Student: The target is ferredoxin:thioredoxin reductase from the TACK group.

Target sequence: MEQVRERAENDATTYGYYLTSDKEILQNLLEGLEKNEGRYGYPSCPCRLASGKIEYDRDIICPCDYRDPDIEEHGFCYCALYVRKDVHDGKKPIKPIPERRPQEKQMNAYKNSPETQIQETTKESKPSAPKMKLYYCRQCGYVCFREEPPYICPICKAKKEMFAEVTAPT

Starting minibinder: QLSRREIFIEFLRKLRVLLLKLMDMMFFGIMFESRVKEDIRRFAREFARENGFHDVEIEMEFHRNGSSKSMDIDMRIVFQ

The two are predicted to dock like this:
Amino acid sequence: MEQVRERAENDATTYGYYLTSDKEILQNLLEGLEKNEGRYGYPSCPCRLASGKIEYDRDIICPCDYRDPDIEEHGFCYCALYVRKDVHDGKKPIKPIPERRPQEKQMNAYKNSPETQIQETTKESKPSAPKMKLYYCRQCGYVCFREEPPYICPICKAKKEMFAEVTAPT
Amino acid sequence: QLSRREIFIEFLRKLRVLLLKLMDMMFFGIMFESRVKEDIRRFAREFARENGFHDVEIEMEFHRNGSSKSMDIDMRIVFQ
């Protein structure tokens, strides 16, 4: 973690940028970079889905090809990890900005994403989001991502037993 | 080859993996809801084209669970 933070701080200093002043978000972004570096072998952008193949992800290796123009135009990069001084000082707010990455490159995450990225079994002690599951109503096809299915399908009024859980293939 | 039901289930299997990744990012505050919606729609349109559909319509509603910090997503998905 300290190595990831130090690299980001040095890079920001080199380009005259700052890291976000939100300490909790900064920690989460740096953790995301560390996880991606461990997972892929390169620090892919934590706010974008990686394809998992470096030849398709080069443009989103942090610092990404889109950082400098996004900072110039909006004051911060897509993740808001790197910010301009006015944003760092709280004089300009952070909000979602348009994706500058060409759509063709974005699509590589869906075409070339290996199914081997289901690696939730490697985390043995880390706090994580609640266990969410995907369900569908077998009668009408209503889909929900929740911890538990609803007692009644809001579309067709079928009871909870009509829901099936989507699981990995056997 | 695959029936419409089998294609729908295959879509849901891939969608589950995608949602687990996106929800983890949203839970830790590094992903906006609007970007999650865009990713789901883009994924769905690509899947539709790969499986012989010319379009897909997805209605999504996001509901924050009180104190749990989790986000429920309710979806109606129609391949055309």

Tutor: The structures and binding effects here, however plausible, are computed rather than measured.

Student: Imagine a version that differs from the start only by L20->V/F32->D. How does its affinity compare?

Tutor: Predicted affinity is much lower, so the start remains the current lead. In the binder's first helix, V20 still rests against target F145. In the following loop, D32 hardly reaches target P96, which F32 covered, and binder I30 loses target N28 and P46. Trading a ring for a charge may unsettle this loop, though the two mutations aren't separated.

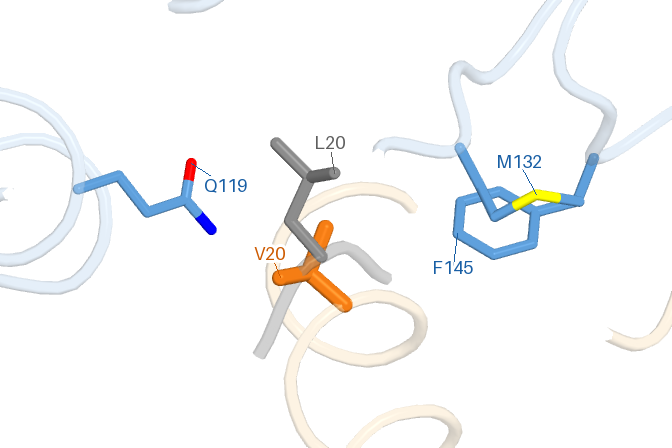
L20->V near target M132 and F145, with the old side chain gray, the new one orange and target residues blue. In every panel, a dashed line is a polar contact in that particular model; the text goes by what most predictions agree on, which may be fewer bonds.

Student: Does R13->L/E46->K reduce how well the binder holds on?

Tutor: Yes, the predicted hold is reduced, and neither mutation is kept. L13 retains target V166 and P169 and adds T167, but K46, in the second helix, gives up target M107. Binder R35 and D39 each lose a hydrogen bond too, so the cost may lie along that helix.

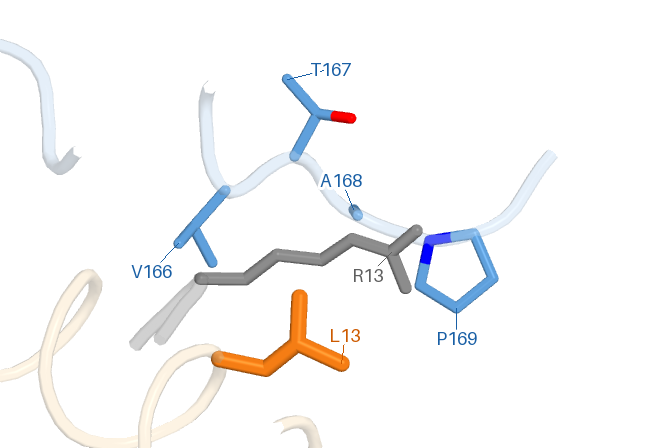
R13->L beside target V166, T167 and P169.

Student: What's the effect of R35->K/D39->H on binding?

Tutor: Positive, as modelled, and this becomes the current lead. Binder K35 gives up arginine's hydrogen bonds to target Y78 and I97. However, H39 still hydrogen-bonds to target Y110 and now also leans on L49. A ring offering both polar and nonpolar contact plausibly suits this spot better than aspartate, but the gain belongs to the pair.

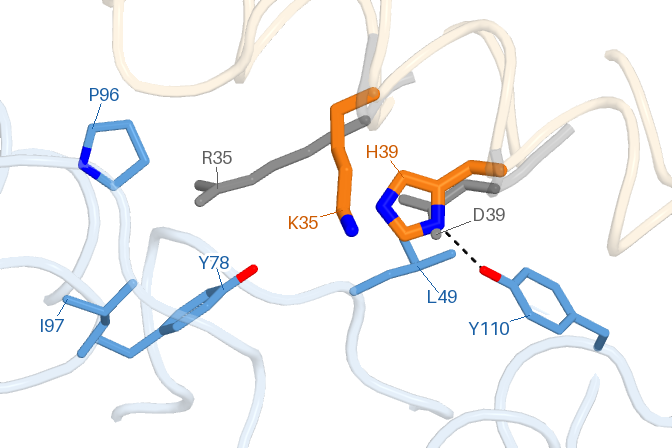
R35->K/D39->H with target L49, Y78, I97 and Y110.

Student: Does K14->Y/H39->K improve recognition of the target?

Tutor: No, predicted recognition worsens sharply, so the current lead stands. Y14 reaches target K111 from the first helix, while K39 swaps histidine's contacts with target L49 and Y110 for a hydrogen bond to Y78. Binder R42 also loses target Q106 and Y110. The new contacts apparently cannot replace that arrangement.

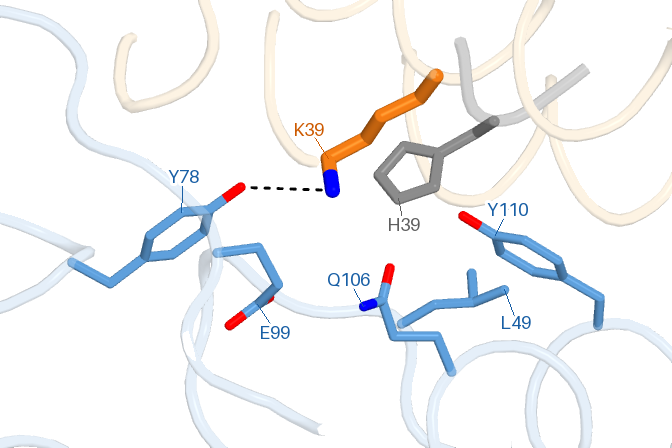
H39->K among target L49, Y78, Q106 and Y110.

Student: Suppose the current lead carries F28->N/E46->N. How does affinity compare?

Tutor: It is predicted to be much lower, and both are discarded. At the end of the first helix, position 28 keeps its backbone hydrogen bond to target N28, and binder N46 meets target M107. Those contacts don't explain the drop. Losses elsewhere may matter, including binder R16's hydrogen bond to the backbone of target V166.

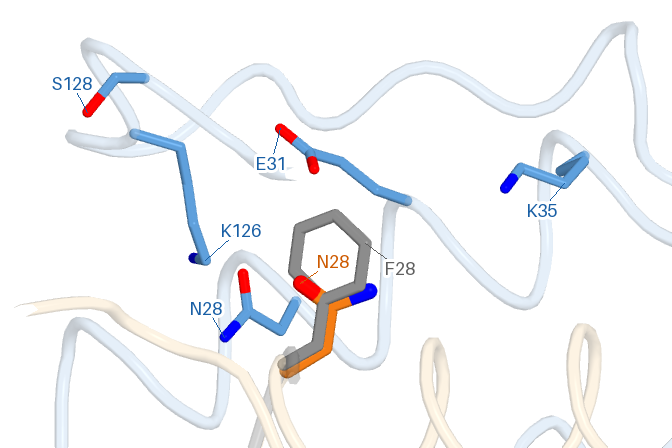
Binder F28->N near target N28, K35 and S128.

Student: Does L22->R/I73->L loosen the binder's hold?

Tutor: Yes, greatly in the prediction, so neither stays. In the binder's second strand, L73 preserves the backbone pairing with target F145 but loses isoleucine's packing against it. In the first helix, R22 meets target L49 while binder L18 loses it. Side-chain shape on the strand could matter, as could placing a charge beside a greasy patch.

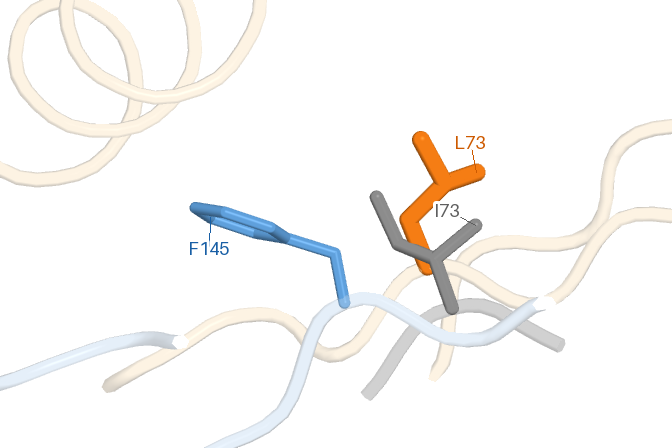
I73->L beside target F145.

Student: What does L15->S/H39->R do to binding?

Tutor: Negative, and strongly so by prediction. The current lead is unchanged. Binder L15 lay against target L134, and H39 linked target L49 and Y110. The variant cannot be placed reliably on the target, so its contacts are unknown. Shrinking a hydrophobic side chain while replacing the histidine may weaken two separate footholds.

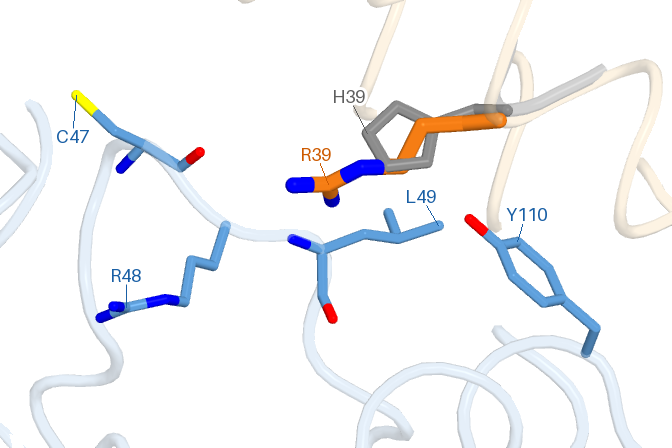
Binder H39->R, overlaid on the earlier design's pose, near target L49 and Y110.

Student: Is the target better recognized with D24->W/H39->M/D74->G?

Tutor: No, computed recognition is far poorer, and all three are dropped. W24 forfeits salt bridges to target K35 and R39, M39 finds no stable partner, and G74 loses the hydrogen bond to target Y142 and the salt bridge to R146. The whole binder shifts as well. With polar contacts removed from both helices and the strand, no single mutation can be blamed.

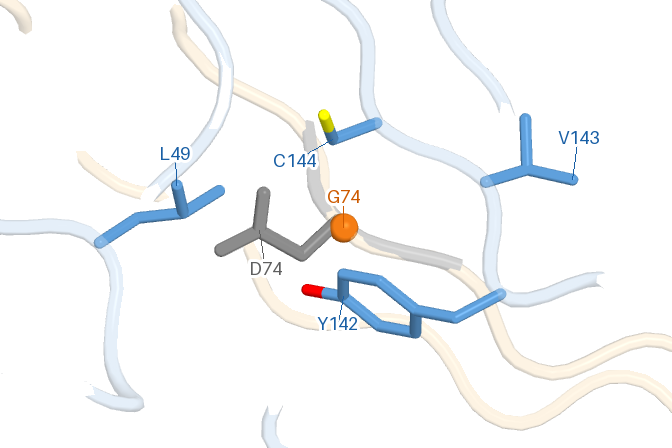
D74->G near target Y142, V143 and C144, with the old binder overlaid on the new pose.

Student: Picture the current lead with only F27->Y/I30->F changed. Where does its affinity stand?

Tutor: Higher, by prediction, and both carry forward. Binder I30 touched target L29 and P46, and F30 keeps those while adding N28, G32 and C47. Y27, late in the first helix, stays on target A129 and P130 but loses S128. The broader ring at 30 probably covers its patch more fully, although this round doesn't isolate it.

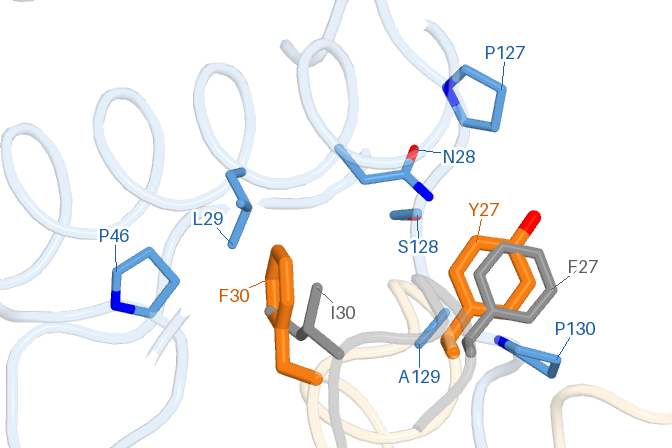
F27->Y/I30->F with target N28, L29, P46, A129 and P130.

Student: Does K21->Y/F30->M weaken the hold?

Tutor: No, the predicted hold is about the same, and the current lead stays. Y21, in the first helix, keeps target L49, reaches I118 and hydrogen-bonds to R39. M30 keeps target L29, P46 and C47 but loses N28 and G32, and binder D24 loses its bridge to target R39. Gains and losses may cancel.

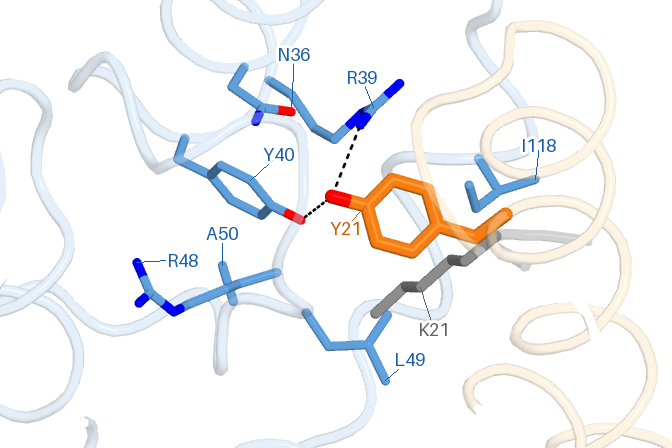
K21->Y among target R39, L49 and I118.

Student: What's the effect of L12->F/R76->K, briefly?

Tutor: Negative for predicted binding, so neither is adopted. Binder L12 nestles among target L134, Y136, V143 and V166, and the bulkier F12 loses L134. On the strand, K76 loses target Y142 and only grazes I155. Both mutations look conservative, yet keeping hydrophobicity or charge need not keep the fit.

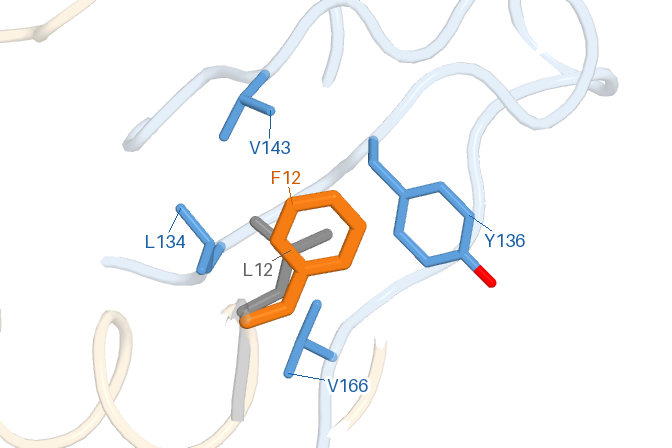
L12->F among target L134, Y136, V143 and V166.

Student: Does L20->V/D24->N/N65->F confer better recognition?

Tutor: No, predicted recognition is essentially unaffected, and the current lead remains. V20 still meets target F145, N24 loses the salt bridges to target K35 and R39, and F65, in a loop, makes no lasting contact. Binder F32 gains target P96, perhaps compensating. Valine's tolerance here hints that F32->D was the costlier mutation in the first round, though the backgrounds differ.

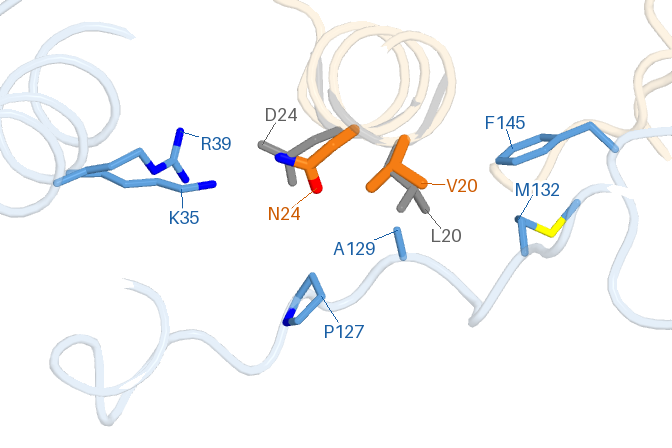
L20->V/D24->N with target K35, R39, A129 and F145.

Student: Imagine R13->Q/K21->R/D24->E on the current lead. How does affinity compare?

Tutor: Predicted affinity is higher, making this the current lead. All three lie in the first helix. Q13 keeps target V166 and P169. R21 keeps target L49 and now lies against R39, despite their like charges. E24 loses the bridge to target K35, but bridges to that same R39 and reaches A129. The longer acid may help the two arginines sit together.

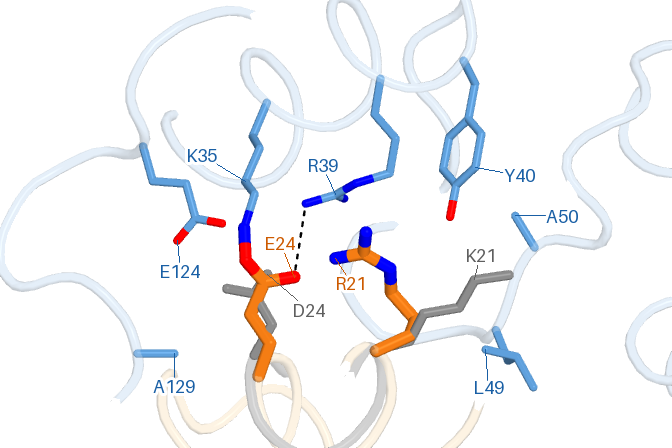
K21->R/D24->E near target K35, R39, L49 and A129.

Student: Does I9->E/E24->D/D74->H reduce the binder's grip?

Tutor: Yes, the modelled grip weakens, so none is kept. E9, early in the first helix, replaces hydrophobic contact with target Y136 by a hydrogen bond. D24 bridges to target K35 instead of R39. H74 keeps the hydrogen bond to target Y142 but loses the salt bridge to R146. Any of these could contribute, and a hydrogen bond often fails to repay stripping water from a charge.

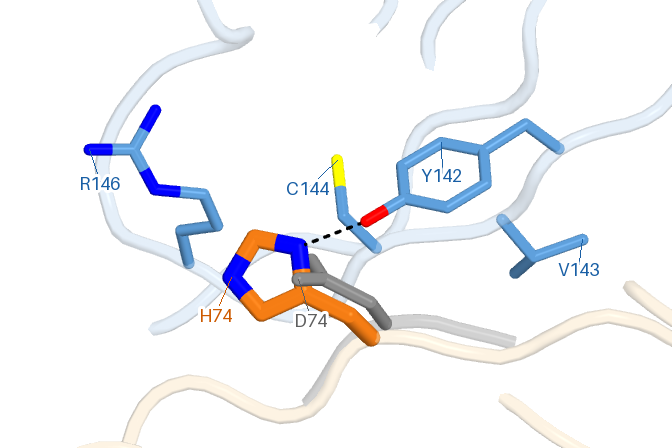
D74->H beside target Y142, C144 and R146.

Student: How does F28->N/D72->N affect binding?

Tutor: Neutral, as predicted, and the current lead stands. Position 28 leaves target P127 and S128, while N72 on the strand still touches target R146. Binder D74 loses its bridge to R146, so that bridge seems dispensable here. F28->N also appeared in a much poorer variant, which suggests its companion mutation or the background mattered there.

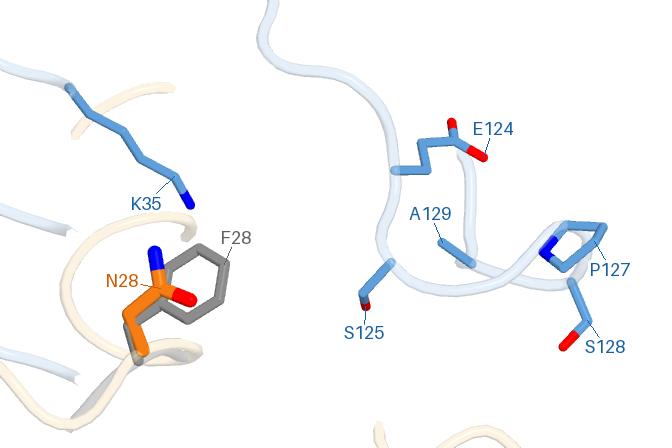
F28->N near target K35, P127 and S128.

Student: Does Q13->R/E24->D/M25->L improve recognition?

Tutor: No, computed recognition is roughly unchanged, and these aren't carried forward. R13 keeps target V166 and P169, and D24 bridges to target K35 and R39. L25 retains target L49 but loses C47 and R48. Undoing two mutations of the earlier successful trio costs little here, which points tentatively to R21, although M25->L clouds the comparison.

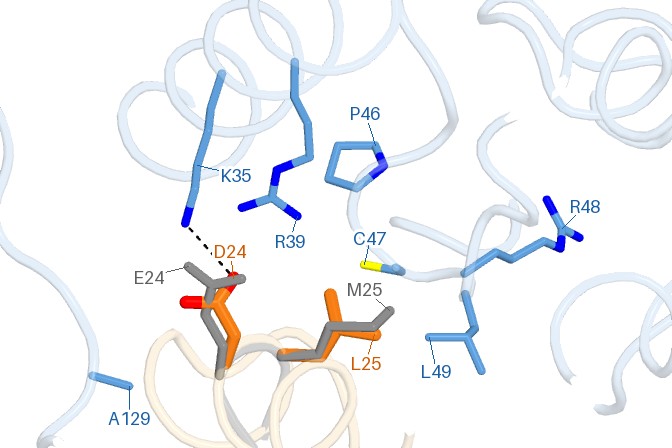
E24->D/M25->L with target K35, R39, C47, R48 and L49.

Student: Which design comes out best overall?

Tutor: The one carrying R13->Q/K21->R/D24->E/F27->Y/I30->F/R35->K/D39->H. Its predicted binding is far better than the start's, and its interface is modelled with confidence.

Final design: QLSRREIFIEFLQKLRVLLLRLMEMMYFGFMFESKVKEHIRRFAREFARENGFHDVEIEMEFHRNGSSKSMDIDMRIVFQ

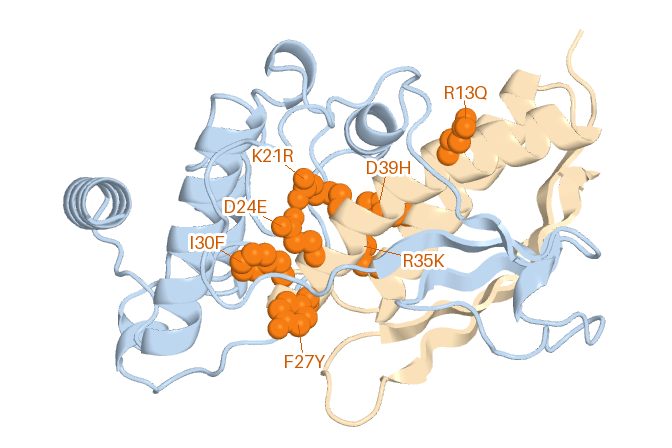
The whole final complex, with the target pale blue, the binder pale orange and side chains that differ from the start as orange spheres.

Student: What does this target want from a binder?

Tutor: The predictions favor a hydrophobic face on the first helix. Binder I9, L12 and L15 cover the target patch around L134 and Y136, binder L19, L20 and M23 meet target F145, and binder L18, L22 and M25 surround target L49. Alongside, binder I73 and M75 pair their backbones with target F145 and V143, while binder D74 hydrogen-bonds to target Y142.

They also favor large nonpolar side chains in the loop, with binder F30 on target L29 and P46, and binder F32 on target P96. Histidine at binder 39 links target L49 and Y110, supported by binder R42 and F43 on Y110. Near target R39, the best design pairs arginine at 21 with an acid at 24, although position 24 tolerates some variety, as does 13.

The predictions argue against replacing H39, putting charges at binder 9, 22 or 32, and reshaping L12, L15 or I73. Each of those warnings comes from mutations made in combination, so the cost at any one position remains an inference.